# Teaching a Two-Helix Binder to Grip a Greasy, Charged Helical Surface

A long helical surface poses a mixed chemical problem. Leucines, isoleucines, valines and aromatic rings want to be covered and kept from water, yet lysines, glutamates and polar side chains sit among them and want partners of their own. A binder has to satisfy both groups at once, along its whole length.

The target here is a protein from Streptococcus annotated as a peptidase; the sequence shown may be one domain of it. The binder is a minibinder of 83 residues that lays two helices, helix 1 and helix 2, against the target. Every structure and every outcome below is computed, not measured in a laboratory.

Target sequence: MGEIKYDSGQHKQFQDELQKIGDGFDSLITELGNVKTSVSSSLKGEAATALETAIDDLTSKLTKAKTNWHTTKENAKQVEEIIKKADEAAKQAVNKK

Starting binder sequence: DILLILLEEAADELIDLIKEYEKLAKEFTKAAKDPDEDSEEKIRKLISQLKSVSSSMIKLLSKMMKVIKLIKEIIDNEKKNHH

Each mutant below carries one or more swaps and is compared with the incumbent, the best design so far.

## 1. Glu22Arg and Arg44Met

This mutant swaps Glu22 on helix 1 for arginine and Arg44 on helix 2 for methionine. By the score it is level with the incumbent, which stays. Glu22 packs against target Thr72; Arg22 only grazes that stretch, from Asn68 to Asn75. Met44 gains packing on target Ile4, where Arg44 has only a light touch near Lys5. A small loss and a small gain may offset each other.

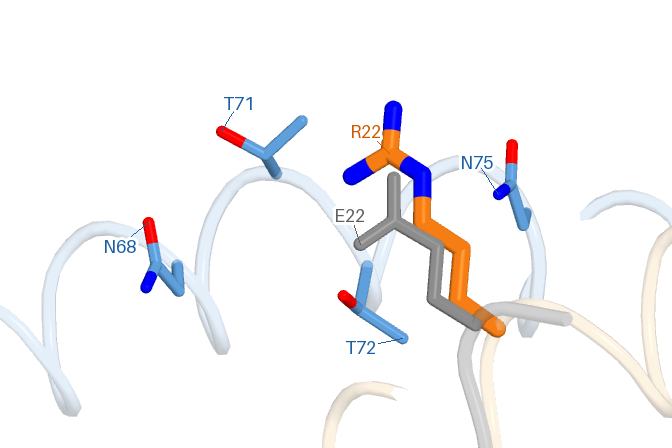
Close-up of Glu22Arg beside target residues Asn68, Thr71, Thr72 and Asn75, with the old side chain gray, the new one orange and the target's residues blue. Dashes in these pictures mark polar contacts in a single prediction; the discussion ignores those that don't recur across predictions.

## 2. Glu40Asp and Glu78Asp

Both swaps shorten an acid on helix 2 and keep its charge. The model sees no real change in binding, and the incumbent stays. Asp40 now packs on target Glu3, where Glu40 has no steady partner, while residue 78 keeps its faint touch on target Leu43. An acid beside an acid is unlikely to add much attraction, which may be why the new contact brings no gain.

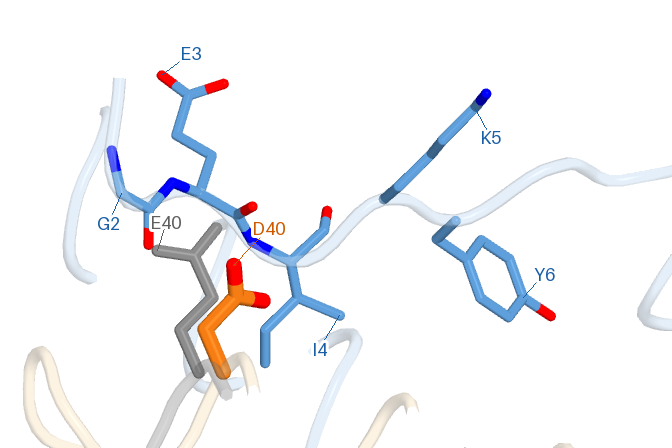
Close-up of Glu40Asp near target residues Gly2, Glu3, Ile4, Lys5 and Tyr6.

## 3. Ile47Val and Ser55Gly

Here helix 2 loses bulk at two places. The predicted binding holds steady, so the incumbent is kept. Ile47 packs on target Tyr6 and Ile83, and the smaller valine holds neither contact steadily. Ser55 only brushes target Glu17, and glycine gives up even that. The contacts alone would suggest a loss; they don't explain the tie.

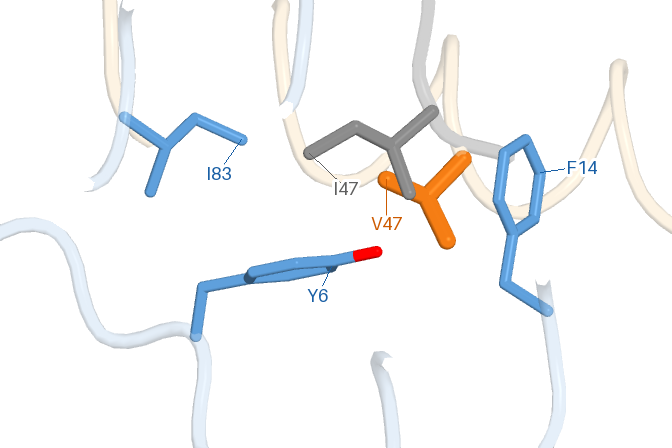
Close-up of Ile47Val near target residues Tyr6, Phe14 and Ile83.

## 4. Leu7Phe, Ala11Tyr, Met64Gln and Lys72Ser

Two swaps put rings on helix 1, and two make helix 2 more polar or shorter. This is a far poorer predicted binder, and the incumbent stays. Phe7 reaches more of the target than Leu7 does, adding Leu32, Leu51, Ala54 and Ile55 to Leu58. But the whole binder shifts, and Glu8 and Asp12 both lose their salt bridges to target Lys61. The larger rings may force that shift, though the four swaps can't be separated.

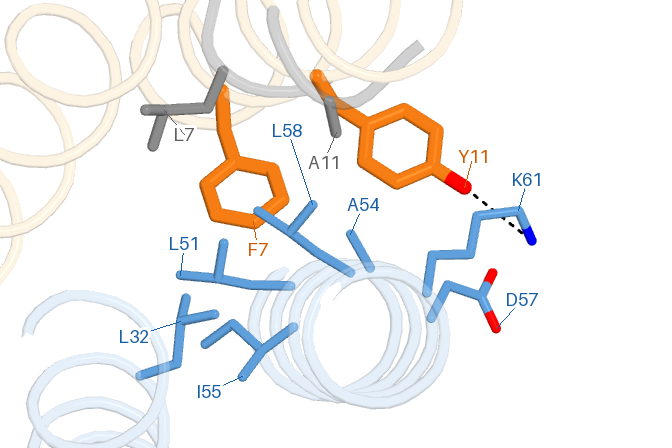
Close-up of Leu7Phe and Ala11Tyr, with the old binder laid onto the new pose, near target residues Leu32, Leu51, Ala54, Ile55, Asp57, Leu58 and Lys61.

## 5. Leu4Phe, Arg44His, Met57Gln and Leu61Tyr

One swap is on helix 1 and three are on helix 2. The mutant is far less likely to bind, by the model, and the incumbent stays. In the incumbent, Leu4 packs on target Leu51, Met57 on Ile21 and Trp69, and Leu61 on Ile21, Gly24, Phe25 and Leu28. The model can no longer place the mutant reliably, so there are no new contacts to compare. Polar Gln57 in a greasy spot is one plausible cause among several.

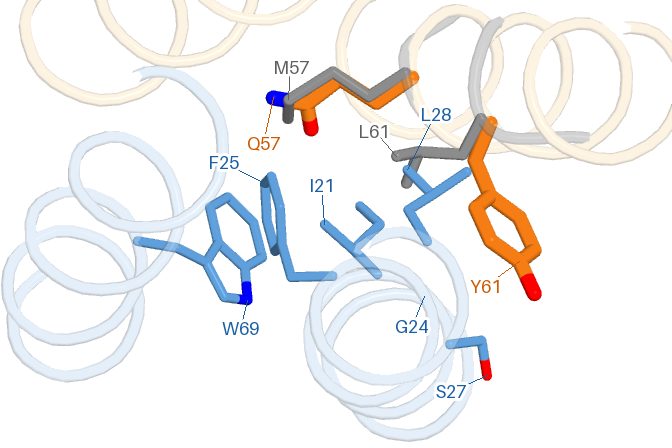
Close-up of Leu61Tyr and Met57Gln near target residues Ile21, Gly24, Phe25, Ser27, Leu28 and Trp69.

## 6. Ile43Trp and Met64Trp

Two tryptophans enter helix 2. The mutant is inferior by the score, and by a wide margin; the incumbent stays. Ile43 has no steady target contact to lose, but Met64 packs on target Leu28 and Leu62. Again the predicted placement is unreliable. Tryptophan is much bulkier than methionine, so crowding at 64 is a reasonable guess, not something the contacts show.

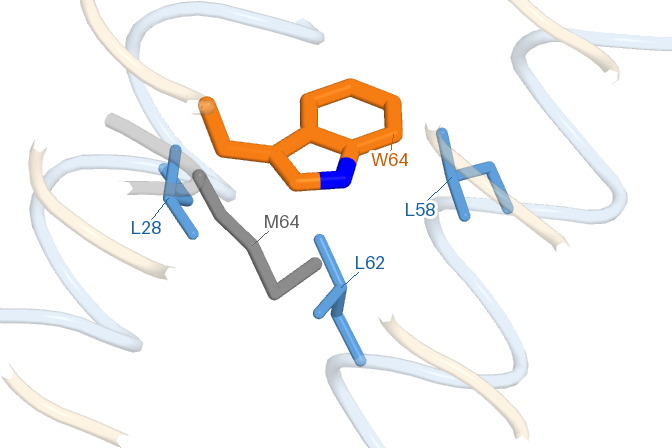
Close-up of Met64Trp near target residues Leu28, Leu58 and Leu62.

## 7. Ile18Thr, Arg44His, Ile58Leu and Lys72Phe

This mutant trims helix 1 at 18 and changes helix 2 at three places. The modelled interaction gets plainly weaker, and the incumbent stays. Ile18 packs on target Phe25, Ala65, Asn68 and Trp69; Thr18 keeps only Phe25. Leu58 holds the same contacts as Ile58. Phe72 trades target Asn34 for Ser38, while nearby Lys69 and Asp76 lose their contacts with Glu31 and Ser38. The smaller, more polar threonine probably covers the greasy patch less well.

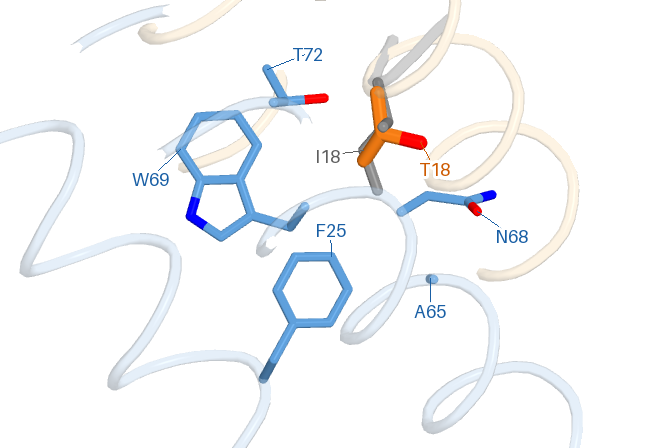
Close-up of Ile18Thr near target residues Phe25, Ala65, Asn68, Trp69 and Thr72.

## 8. Ser54Tyr and Lys79Ala

Helix 2 gains a ring at 54 and loses a charge at 79. The result is a poorer predicted binder, so the incumbent stays. Ser54 hydrogen-bonds to target Glu17; Tyr54 instead packs on Glu17, Leu18 and Ile21. Ala79 still packs on target Ser42, as Lys79 does. Meanwhile Ile58 loses Glu17 and Lys20, perhaps because the large ring takes up room nearby.

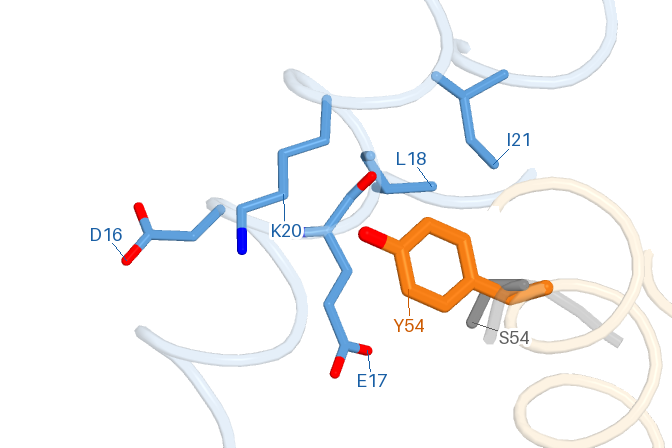
Close-up of Ser54Tyr near target residues Asp16, Glu17, Leu18, Lys20 and Ile21.

## 9. Ile68Phe and Lys72Val

Both swaps sit on helix 2. The model rates this mutant far less likely to bind, and the incumbent stays. Ile68 packs on target Leu28, Glu31 and Leu32, and Lys72 on Asn34 and Val35. The mutant has no dependable predicted placement, so its contacts can't say which swap matters. Phenylalanine's extra size at 68 may be hard to fit.

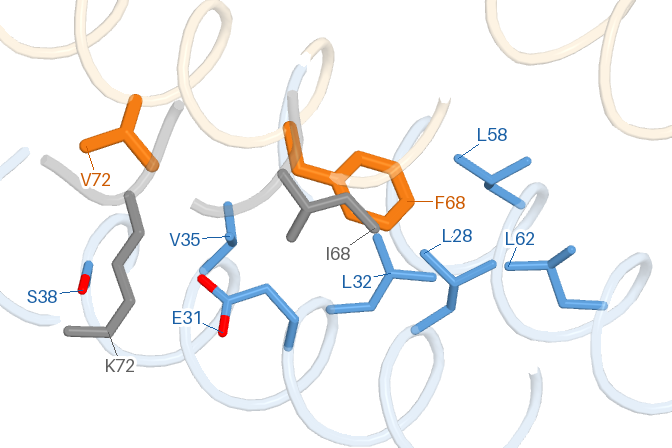
Close-up of Ile68Phe and Lys72Val near target residues Leu28, Glu31, Leu32, Val35, Ser38, Leu58 and Leu62.

## 10. Tyr21Phe and Lys72Tyr

Tyr21 on helix 1 loses its hydroxyl, and Lys72 on helix 2 becomes a ring. The mutant is inferior by the score, and the incumbent stays. Phe21 keeps every contact of Tyr21 (Leu18, Trp69, Thr72 and Ala76) and adds target Phe14. Tyr72 gives up Asn34 for Ser38, and Lys69 and Asp76 lose the same contacts as they do beside Phe72. A bulky ring at 72 may disturb its neighbors.

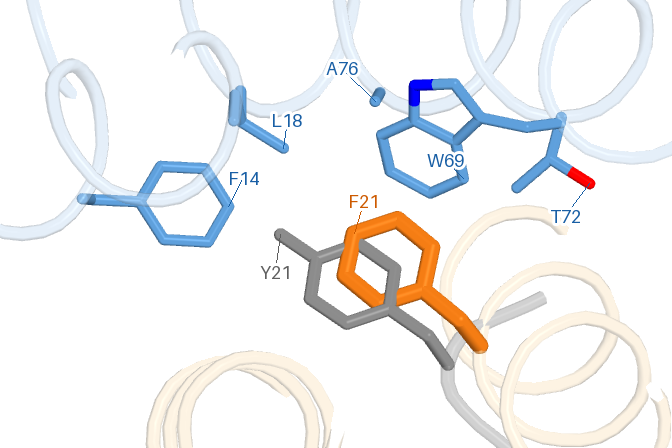
Close-up of Tyr21Phe near target residues Phe14, Leu18, Trp69, Thr72 and Ala76.

## 11. Ser54Met, Ile58Phe, Leu61Ile and Met65Tyr

Four swaps rework the middle of helix 2. Binding is predicted to be weaker, and the incumbent stays. Met54 replaces a hydrogen bond to target Glu17 with packing on Phe14, Glu17, Leu18 and Ile21. Ile61 and Tyr65 keep the contacts of the residues they replace. Phe58, however, only grazes Lys20, where Ile58 packs on Glu17, Lys20 and Ile21; its larger ring may not fit that space.

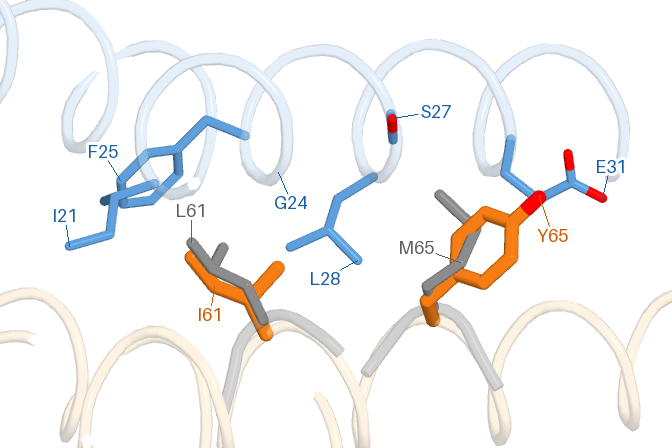
Close-up of Leu61Ile and Met65Tyr near target residues Ile21, Gly24, Phe25, Ser27, Leu28 and Glu31.

## 12. Tyr21Ile and Ala32Val

Both swaps are on helix 1. This is a much poorer predicted binder, and the incumbent stays. Ile21 still packs on target Trp69 and Thr72 but loses Leu18 and Ala76, which fits a side chain smaller than tyrosine. Val32 packs on target Ile82, just as Ala32 does. Elsewhere, Leu14 loses Phe25 and Ser54 loses its hydrogen bond to Glu17.

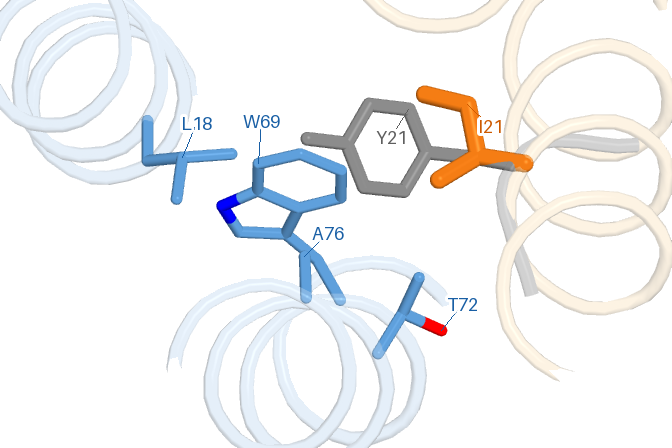
Close-up of Tyr21Ile near target residues Leu18, Trp69, Thr72 and Ala76.

## 13. Ala32Ser and Leu61Gln

Each swap makes a side chain more polar, one on each helix. The mutant is superior by the score and becomes the new incumbent. Gln61 still packs on target Ile21, Gly24 and Leu28, gives up Phe25, and hydrogen-bonds to the backbone of Ile21. Ser32 keeps its packing on Ile82. Glutamine's ability to pack and hydrogen-bond together may help, though Ser32 could contribute too.

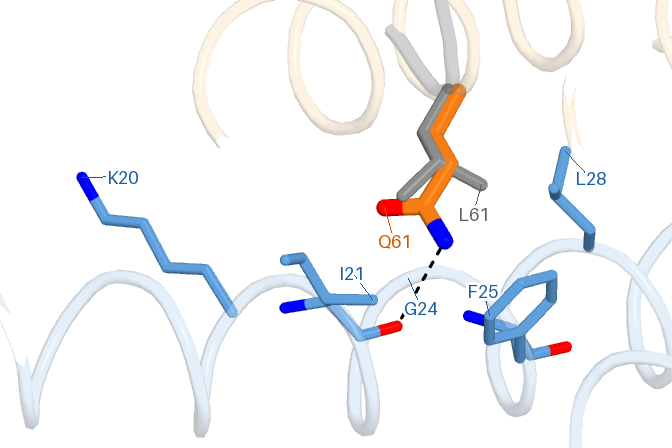
Close-up of Leu61Gln near target residues Lys20, Ile21, Gly24, Phe25 and Leu28.

## 14. Ile18Trp and Tyr21Trp

Two neighboring contact residues on helix 1 become tryptophan. The modelled interaction gets much weaker, and the incumbent, now with Ser32 and Gln61, stays. Trp18 loses target Phe25 and Ala65 but gains a hydrogen bond to Thr72. Trp21 loses Trp69. The hydrogen bonds from Lys51 to Gln13 and from Ser54 to Glu17 also vanish. Two such large side chains may be too much for this surface.

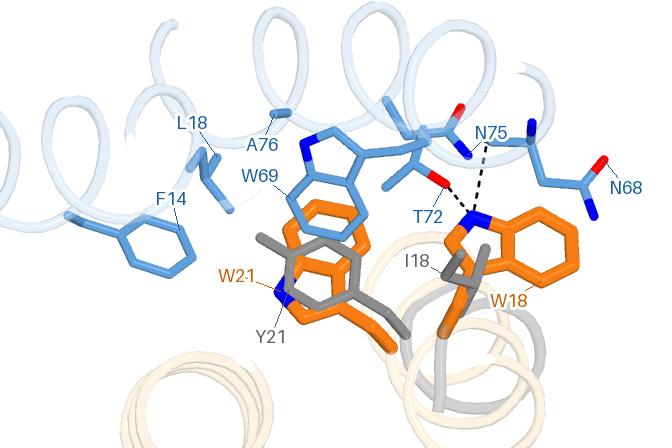
Close-up of Ile18Trp and Tyr21Trp near target residues Phe14, Leu18, Asn68, Trp69, Thr72, Asn75 and Ala76.

## 15. Ile47Met, Lys51Leu, Gln61Lys and Ile75Val

All four swaps are on helix 2. The mutant is a far poorer predicted binder, so the incumbent stays. Lys61 loses both the hydrogen bond and the packing that Gln61 has with target Ile21. Leu51 packs on Gln13 and Phe14 in place of a hydrogen bond to Gln13. Met47 adds Tyr6, and Val75 drops Leu51. Swapping polar partners for charge or grease may cost something, but no single swap can be blamed.

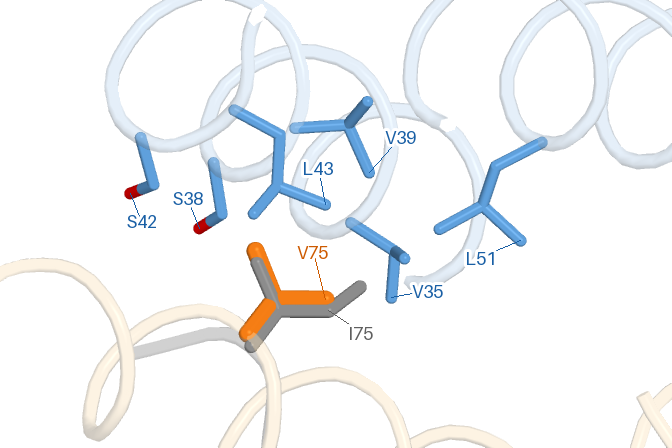
Close-up of Ile75Val near target residues Val35, Ser38, Val39, Ser42, Leu43 and Leu51.

## 16. Ala25Leu and Lys51Gly

Helix 1 gains bulk at 25, and helix 2 loses a whole side chain at 51. The model finds this mutant more likely to bind, and it becomes the incumbent. Ala25 barely meets target Asn75 and Val79; Leu25 packs on both, and on Ala76. Gly51 gives up the hydrogen bond to Gln13. The larger greasy side chain at 25 probably outweighs that loss.

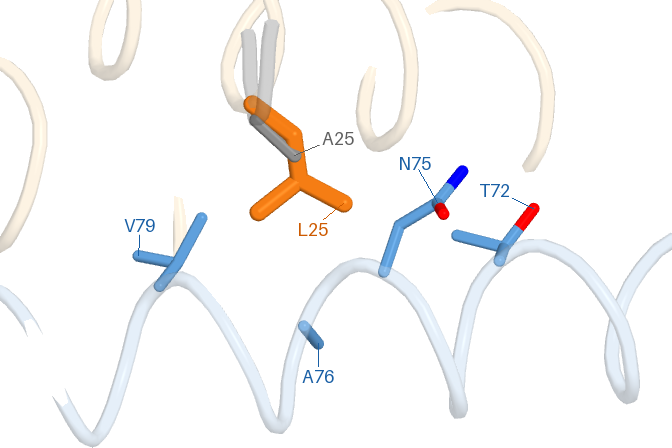
Close-up of Ala25Leu near target residues Thr72, Asn75, Ala76 and Val79.

## 17. Ile43Leu, Gly51Lys, Ile71Leu and Lys80Ile

Four swaps fall on helix 2, one of them returning lysine to 51. The mutant is a better predicted binder and replaces the incumbent. Lys51 now forms a salt bridge with target Glu17, where Gly51 has no steady contact. Leu71 packs on Val35, which Ile71 only brushes; Leu43 lightly touches Ile4, and Ile80 has no steady contact. Opposite charges at 51 and Glu17 offer a likely reason, but the swaps arrive together.

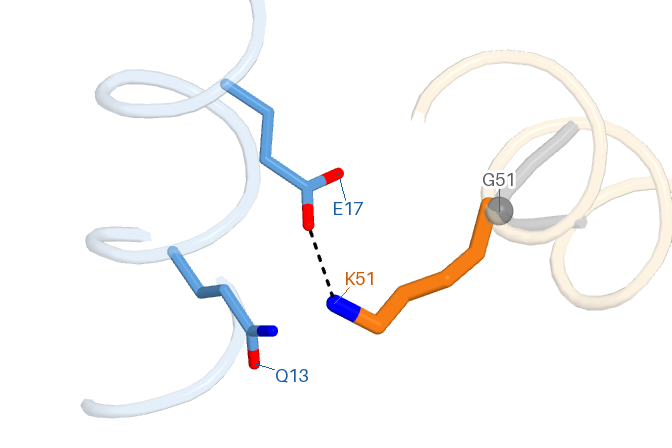
Close-up of Gly51Lys near target residues Gln13 and Glu17.

## The design that emerges

This last mutant is the best overall, and the model ranks it far above the starting design. It differs from the start by Ala25Leu, Ala32Ser, Ile43Leu, Leu61Gln, Ile71Leu and Lys80Ile.

Final binder sequence: DILLILLEEAADELIDLIKEYEKLLKEFTKASKDPDEDSEEKLRKLISQLKSVSSSMIKLQSKMMKVIKLLKEIIDNEKINHH

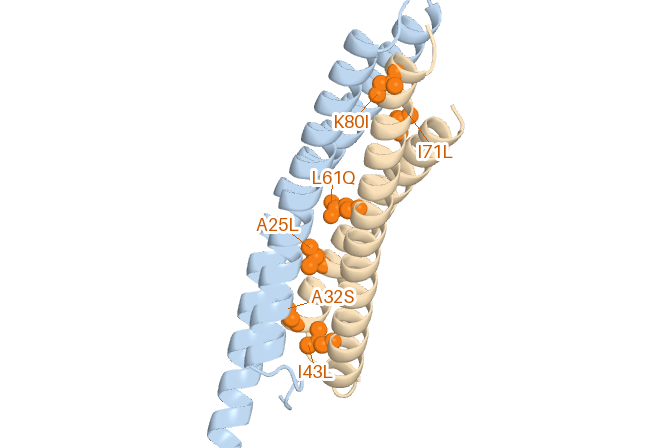
The whole final complex, target pale blue and binder pale orange, with the side chains that differ from the start as orange spheres.

## What this target wants from a binder

The predictions favor a greasy helix 1 with acids at its edge. Ile18 covers target Phe25, Ala65, Asn68 and Trp69, and both the smaller threonine and the larger tryptophan appear only in losing mutants. Tyr21 is best left alone: phenylalanine, isoleucine and tryptophan all come with losses, though always beside another swap. Leucine at 25 suits the patch around Asn75, Ala76 and Val79. Glu8 and Asp12 pair with target Lys61, and the mutant that loses both pairings fares far worse.

On helix 2, the middle calls for greasy side chains of moderate size mixed with well-placed polar ones. Ile58 and Met64 are worth keeping, since every mutant that changes them does worse. At 61, glutamine can pack and hydrogen-bond at Ile21; tyrosine, isoleucine and lysine there all sit in losing mutants. Ser54 hydrogen-bonds to Glu17, and trading that for a bulkier side chain brings no predicted benefit. Lysine at 51 can pair with Glu17, although glycine is tolerated in one improved mutant. Lys72 also looks worth keeping, with rings there a particular risk to neighboring contacts.

What to avoid, then, is bulk for its own sake: more contacts at one position often accompany losses elsewhere. Most swaps were tried in company, so these are leanings of the model, and only experiments can show whether any of these designs binds.